# Reading a minibinder interface on NifX

The binder covers a surface of the bacterial nitrogen fixation protein NifX that runs from a short helix, across a strand and a hydrophobic patch, to a proline-rich loop.

Target sequence: MKIAFTTKTGESIDLHFGQADSFHIWEVGPEEAHYLETVSVGEHGNDEEDRIAARANLLSDCAIVYTMQIGGPAAAKLVAKRIHPMKTNVEVGLKESIERMQEVLRGNPPPWLRKAMNKDQASSFMDED

Starting binder: MKKKMEEKIKGLKAIIKAAAELYDYFYEVIPSRKTSPVMIEFAAKAIETFLEFIKELLEEIQQ

Computed backbone of the complex, before any changes:
């Protein structure tokens, strides 16, 4: 599944969602994780709604967005697109956050993460099995 | 204006629905012996965060 991070350098989650001009995207599974790309916010209007919409649209393929701070209106837009916002409240390590998420994925992940993992394999909703 | 209020209410409903799924998850992970401290912390933090979103959205709607 794809996870987006608000980070200046790729070392820590250290930006507010609305102030991040780019996002680091990682592919994360239970046992593997690798950097995919950095995506940049394109042109948009300057009001809060335009800033939120631009960022939410940019991240449409992500299951999760890790950010230091995010407001309710932005969070609502993300959740409507089935993107789960994770607010760290403080600066935390990006790779540490990935490792903690991987422990969740190896254990008993929440339903919305299970749905995100099956999103790439929609035809696998069939019982395997 | 009226459309903007409708969008705020729609957003609040989406957050409430997601919070309900988190409550169900938290209820499931507490009794499991396969549940690690990291999973408990993750679930609790996620619920706390979504309750904050609900409060913020309600305050905007009720102004």
């Amino acid at each position: 599944m794809k996870i987006a991070f608000t980070t200046k350098t790729g070392e820590s989650i250290d930006l507010h969602f609305g102030q991040a001009d780019s996002f680091h995207i990682w592919e994360v599974g239970p046992e593997e994780a690798h950097y995919l790309e950095t995506v940049s916010v394109g042109e948009h209007g300057n009001d809060e709604e335009d800033r939120i919409a631009a960022r939410a649209n940019l991240l449409s393929d992500c299951a999760i967005v890790y950010t230091m701070q995010i407001g309710g209106p932005a969070a609502a837009k993300l959740v409507a697109k089935r993107i789960h916002p994770m607010k760290t409240n403080v600066e935390v390590g990006l790779k540490e956050s990935i490792e903690r998420m991987q422990e969740v994925l190896r254990g008993n992940p929440p339903p919305w993460l299970r749905k995100a993992m099956n999103k790439d394999q929609a035809s696998s909703f069939m019982d395997e099995d | 204006m009226k459309k903007k209020m409708e969008e705020k209410i729609k957003g609040l409903k989406a957050i409430i629905k997601a919070a309900a799924e988190l409550y169900d998850y938290f209820y499931e992970v507490i009794p499991s012996r396969k549940t690690s401290p990291v999973m408990i912390e993750f679930a609790a933090k996620a619920i706390e965060t979504f309750l904050e979103f609900i409060k913020e959205l309600l305050e905007e709607i009720q102004q």

The binder has two helices and 63 residues, and every higher-numbered residue below belongs to the target. All structures and effects come from a structure prediction model, and real binding may differ. Each mutant is built on the reference, the best design so far, and compared with it.

## The proline loop and the hydrophobic patch

Mutant 1 changes isoleucine 15 to methionine and tyrosine 25 to phenylalanine. Ile15 rests against Ala75, Ala76 and Val79, while Tyr25 lies along Pro109 and Pro110 and hydrogen-bonds to the Asn108 backbone. The mutant scores below the reference. Met15 keeps the same partners, but Phe25, lacking the hydroxyl, loses the bond, a plausible cost.

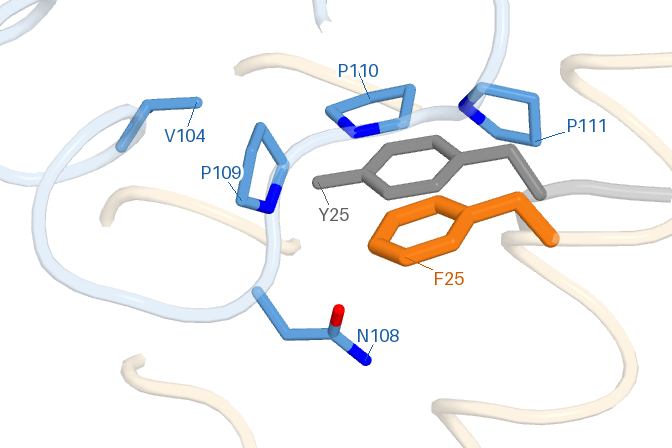
Tyrosine 25 to phenylalanine near Asn108 and Pro109 to Pro111, with the old side chain gray, the new one orange and target residues blue. Dashes in these pictures mark polar contacts in a single prediction; the text goes by what most predictions agree on, which may be fewer bonds.

Mutant 2 converts leucine 22 to alanine and valine 38 to alanine. Leu22 contacts His84 and Trp112, and Val38 contacts Arg100 and Glu103. The score is essentially unchanged. Ala22 only grazes Trp112 and Ala38 retains Glu103, while new contacts from Ala18 and Glu21 may compensate.

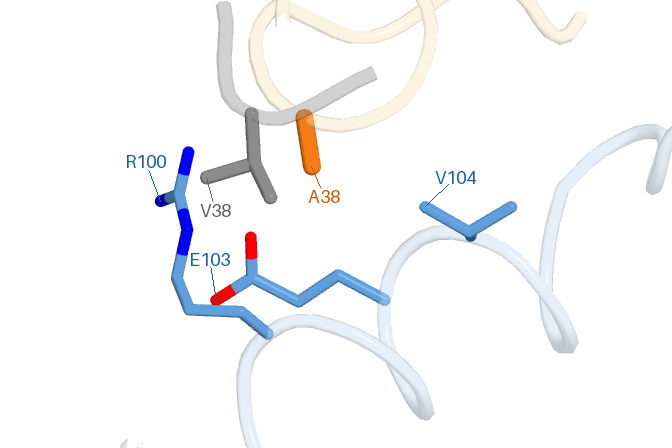
Valine 38 to alanine beside Arg100, Glu103 and Val104.

Mutant 3 swaps phenylalanine 42 to leucine and phenylalanine 50 to leucine. Phe42 sits among Met86, Met101, Val104, Pro110 and Trp112; Phe50 covers Val79, His84 and Pro85. The pair is predicted to impair binding severely, and the model cannot place the binder reliably. Leucine may be too small for one or both sites.

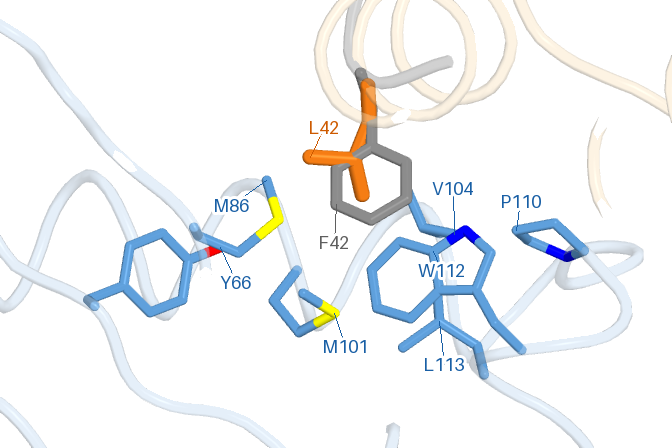
Phenylalanine 42 to leucine among Met86, Met101, Val104 and Trp112.

Mutant 4 takes tyrosine 25 to threonine and glutamate 60 to serine, altering the Asn108 bonding partner and a residue touching Pro73. It is inferior by the score. Thr25 meets Pro110 and Pro111 without a hydrogen bond, and Ser60 has no lasting contact. Either loss could matter.

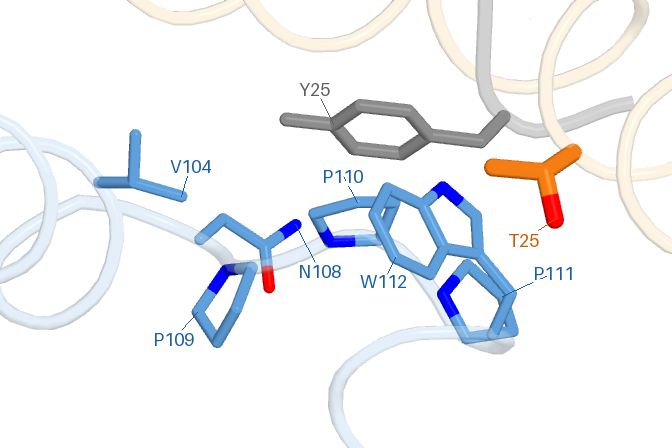
Tyrosine 25 to threonine beside Asn108, Pro110 and Pro111.

Mutant 5 changes isoleucine 15 to phenylalanine, against the short helix, and phenylalanine 42 to isoleucine, in the hydrophobic patch. This is computed to be highly unfavorable, with no dependable binding arrangement. Phe15 might crowd the helix, or Ile42 might underfill the patch.

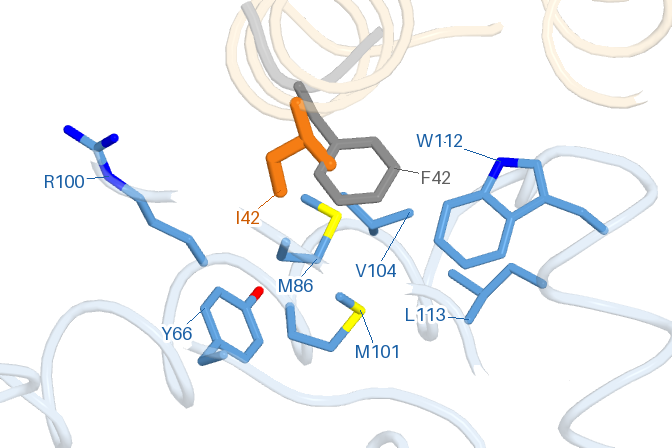
Phenylalanine 42 to isoleucine among Met86, Met101 and Val104.

Mutant 6 combines tyrosine 25 to aspartate, at the proline loop, with glutamate 56 to aspartate, where Glu56 bonds to the Gly72 backbone. It scores level with the reference, which remains the starting design. Asp56 preserves its bond, and Asp25 finds a new one to the Trp112 backbone. Perhaps one backbone bond from position 25 can stand in for another.

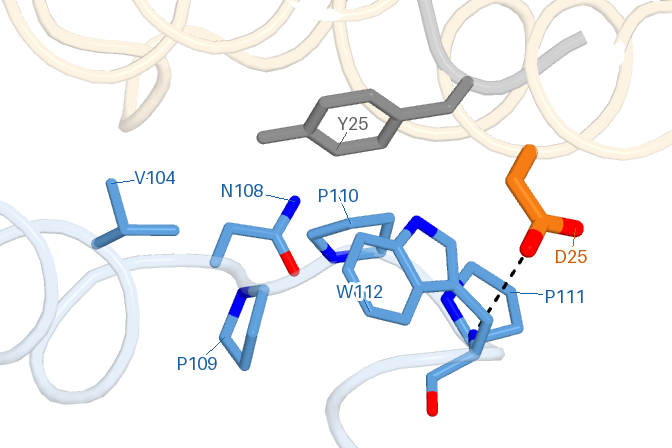
Tyrosine 25 to aspartate near Asn108, Pro111 and Trp112.

## The short helix and the exposed backbone

Mutant 7 swaps alanine 14 to isoleucine and methionine 39 to asparagine. Ala14 scarcely reaches Val79, and Met39 lies against Val104, Gly107 and Asn108. The pair is predicted to improve binding and becomes the reference. Ile14 contacts Val79 and Ala80, while Asn39 hydrogen-bonds to the backbone of Val104 and Asn108. Added nonpolar contact and satisfied backbone groups could both contribute.

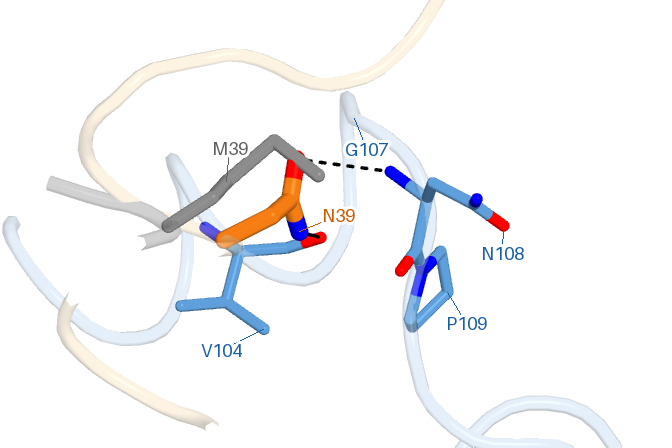
Methionine 39 to asparagine beside Val104, Gly107 and Asn108.

Mutant 8 changes phenylalanine 50 to leucine and phenylalanine 53 to glutamine. Phe50 spans Val79, His84 and Pro85; Phe53 touches Ile70, Gly72, Ala75 and Pro85. The result scores far below the reference. Leu50 merely brushes Val79, and Gln53 bonds to the Ile70 and Gly72 backbone but leaves Pro85. The new bonds apparently cannot replace the lost hydrophobic cover.

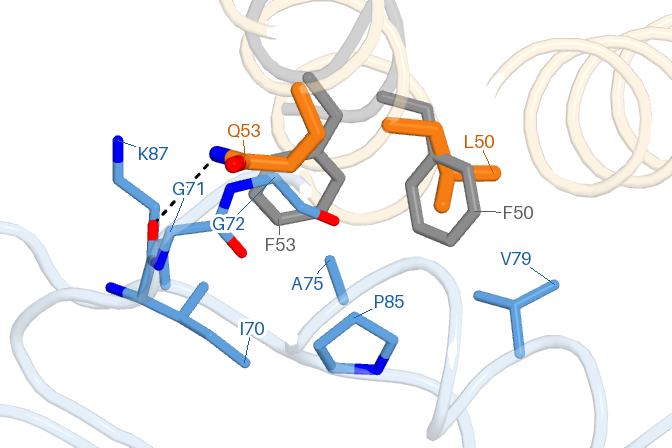
Phenylalanine 53 to glutamine and phenylalanine 50 to leucine near Ile70, Gly72, Val79 and Pro85.

Mutant 9 takes threonine 35 to glutamine, where Thr35 skims Asn108, and phenylalanine 53 to valine, between Ile70 and Pro85. By the score it is greatly inferior. Gln35 contacts Asn108, but Val53 reaches only Gly72 and Ala75, suggesting that hydrophobicity without size is insufficient here.

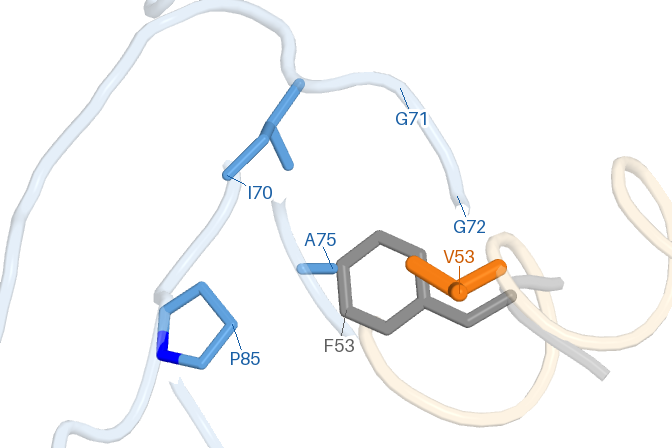
Phenylalanine 53 to valine near Ile70, Gly72, Ala75 and Pro85.

Mutant 10 converts phenylalanine 42 to asparagine, in the hydrophobic patch, and glutamate 56 to alanine, opposite the Gly72 backbone. Predicted binding is badly impaired, and no trustworthy complex emerges. A small amide probably suits the nonpolar patch poorly, though alanine's inability to form the Gly72 bond may also count.

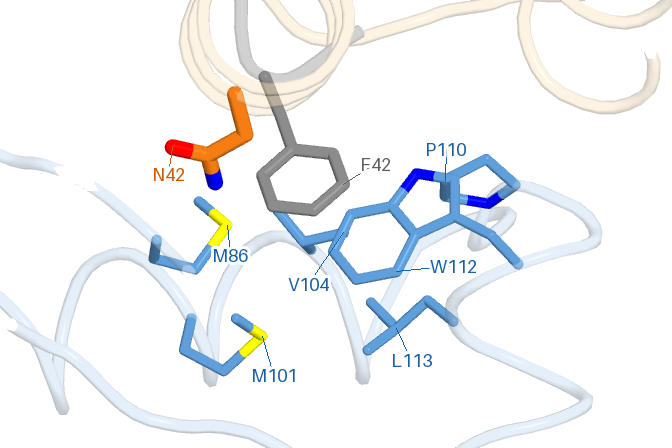
Phenylalanine 42 to asparagine among Met86, Met101, Val104 and Pro110.

## The strand and the rim

Mutant 11 swaps glycine 11 to asparagine and threonine 49 to asparagine. Gly11 hardly meets Ala76, and Thr49 leans on Lys87. Computed to be favorable, both swaps are carried forward. Asn11 rests against Ala76, and Asn49 adds a bond to the Lys87 backbone. An amide suits an exposed strand edge, although replacing glycine may also steady the binder's helix.

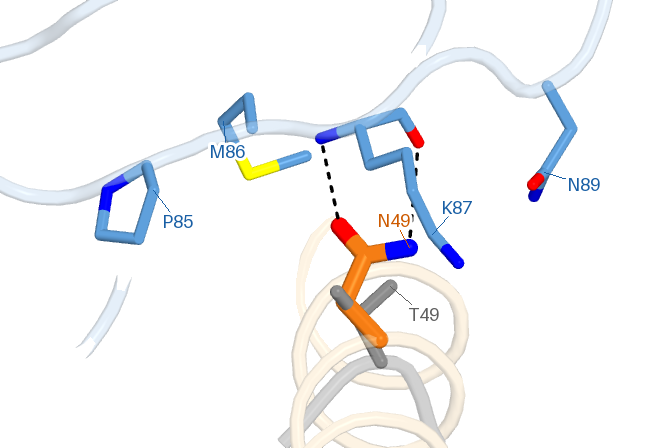
Threonine 49 to asparagine beside Pro85, Met86 and Lys87.

Mutant 12 changes asparagine 11 to glutamine, against Ala76, and tyrosine 25 to leucine, where the hydroxyl bonds to Asn108. It scores far below the reference. Gln11 extends to Pro73, while Leu25 moves to Pro111 and Trp112 with no hydrogen bond. This fits a preference for a backbone bond from position 25, although Gln11 may share the cost.

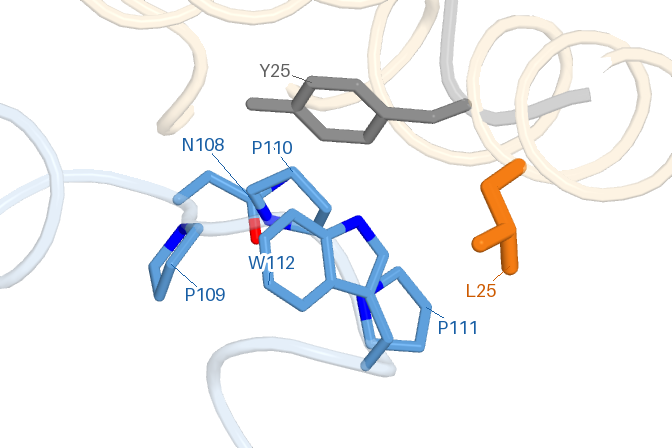
Tyrosine 25 to leucine near Asn108, Pro111 and Trp112.

Mutant 13 pairs valine 38 to alanine with glutamate 60 to lysine. Val38 touches Arg100 and Glu103, and Glu60 touches Pro73. Superior by the score, it becomes the reference. Ala38 contacts Glu103 and Val104, Lys60 stays with Pro73, and Phe42 gains His84. These small changes do not clearly explain the gain, and Ala38 was also part of the neutral mutant 2.

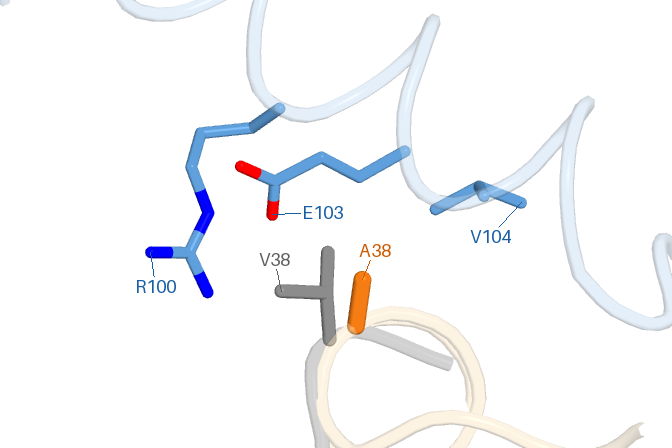
Valine 38 to alanine next to Arg100, Glu103 and Val104.

## The short helix and the loop opposite

Mutant 14 takes isoleucine 15 to leucine and serine 32 to aspartate. Ile15 contacts Ala75 and Ala76, while Ser32 lightly brushes Asn108. The combination is computed to be strongly unfavorable. The binder shifts: Asp32 forms a salt bridge with Arg114, Leu15 has no steady partner, and Asn11 and Ile14 lose contacts. The new charge pair may draw the binder out of register, or leucine may fit poorly.

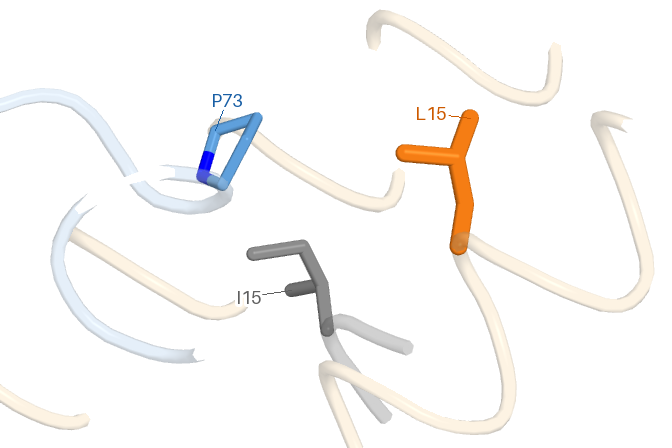
Isoleucine 15 to leucine near Pro73, with the old binder superimposed on the new pose.

Mutant 15 changes tyrosine 27 to glutamate and phenylalanine 50 to methionine. Tyr27 has no consistent target contact, and Phe50 covers Val79, His84 and Pro85. The score hardly moves, so the reference stands. Glu27 also lacks contacts, and Met50 keeps only Pro85. A long, flexible hydrophobic chain may be adequate here, though the contacts alone do not explain this tolerance.

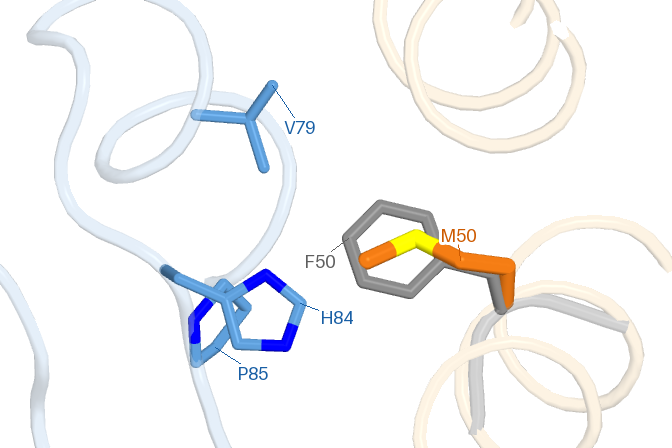
Phenylalanine 50 to methionine beside Val79, His84 and Pro85.

Mutant 16 swaps asparagine 39 to lysine and phenylalanine 50 to asparagine. Asn39 bonds to the Val104 and Asn108 backbone, and Phe50 lies over Pro85 and its neighbors. The mutant is far inferior by the score, and its placement is uncertain. Lysine probably cannot reproduce the amide's bonds, and Asn50 offers little hydrophobic surface.

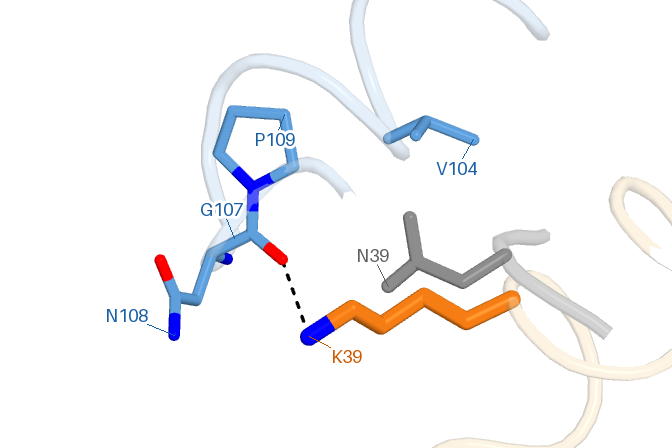
Asparagine 39 to lysine beside Val104, Gly107 and Asn108.

## The whole interface

The best design is mutant 13, which scores far above the start and has a confidently predicted interface. Its new residues are Asn11, Ile14, Ala38, Asn39, Asn49 and Lys60.

Final binder: MKKKMEEKIKNLKIIIKAAAELYDYFYEVIPSRKTSPANIEFAAKAIENFLEFIKELLEKIQQ

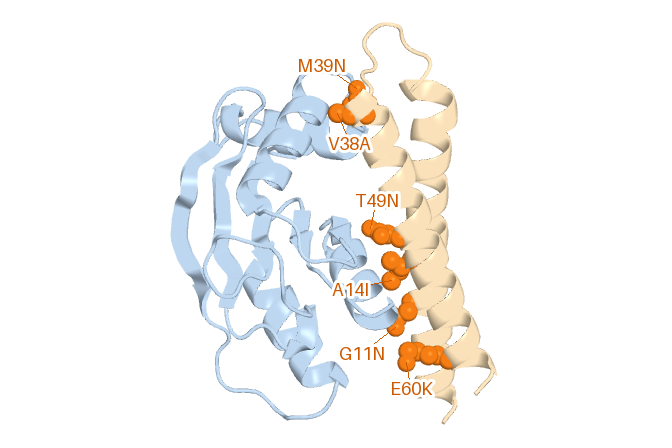
The final complex, with the target pale blue, the binder pale orange and side chains that differ from the start as orange spheres.

Because swaps came in pairs, preferences at single positions remain inferences. The predictions favor a hydrophobic core on the binder: Phe42 against Met86, Met101 and Val104, Phe53 between Ile70 and Pro85, and phenylalanine or methionine at 50. Isoleucines at 14 and 15 cover the target's short helix.

Around this core, they favor polar side chains that reach the target's backbone: asparagine at 39 and 49, tyrosine or possibly aspartate at 25, and an acid at 56. Glu41 and Glu52 retain salt bridges to Arg100 and Lys87, though neither is tested. The predictions argue against shrinking Phe42 or Phe53, placing leucine or asparagine at 50, leaving position 25 without a backbone bond, and accepting a new rim contact that comes with a displaced binder.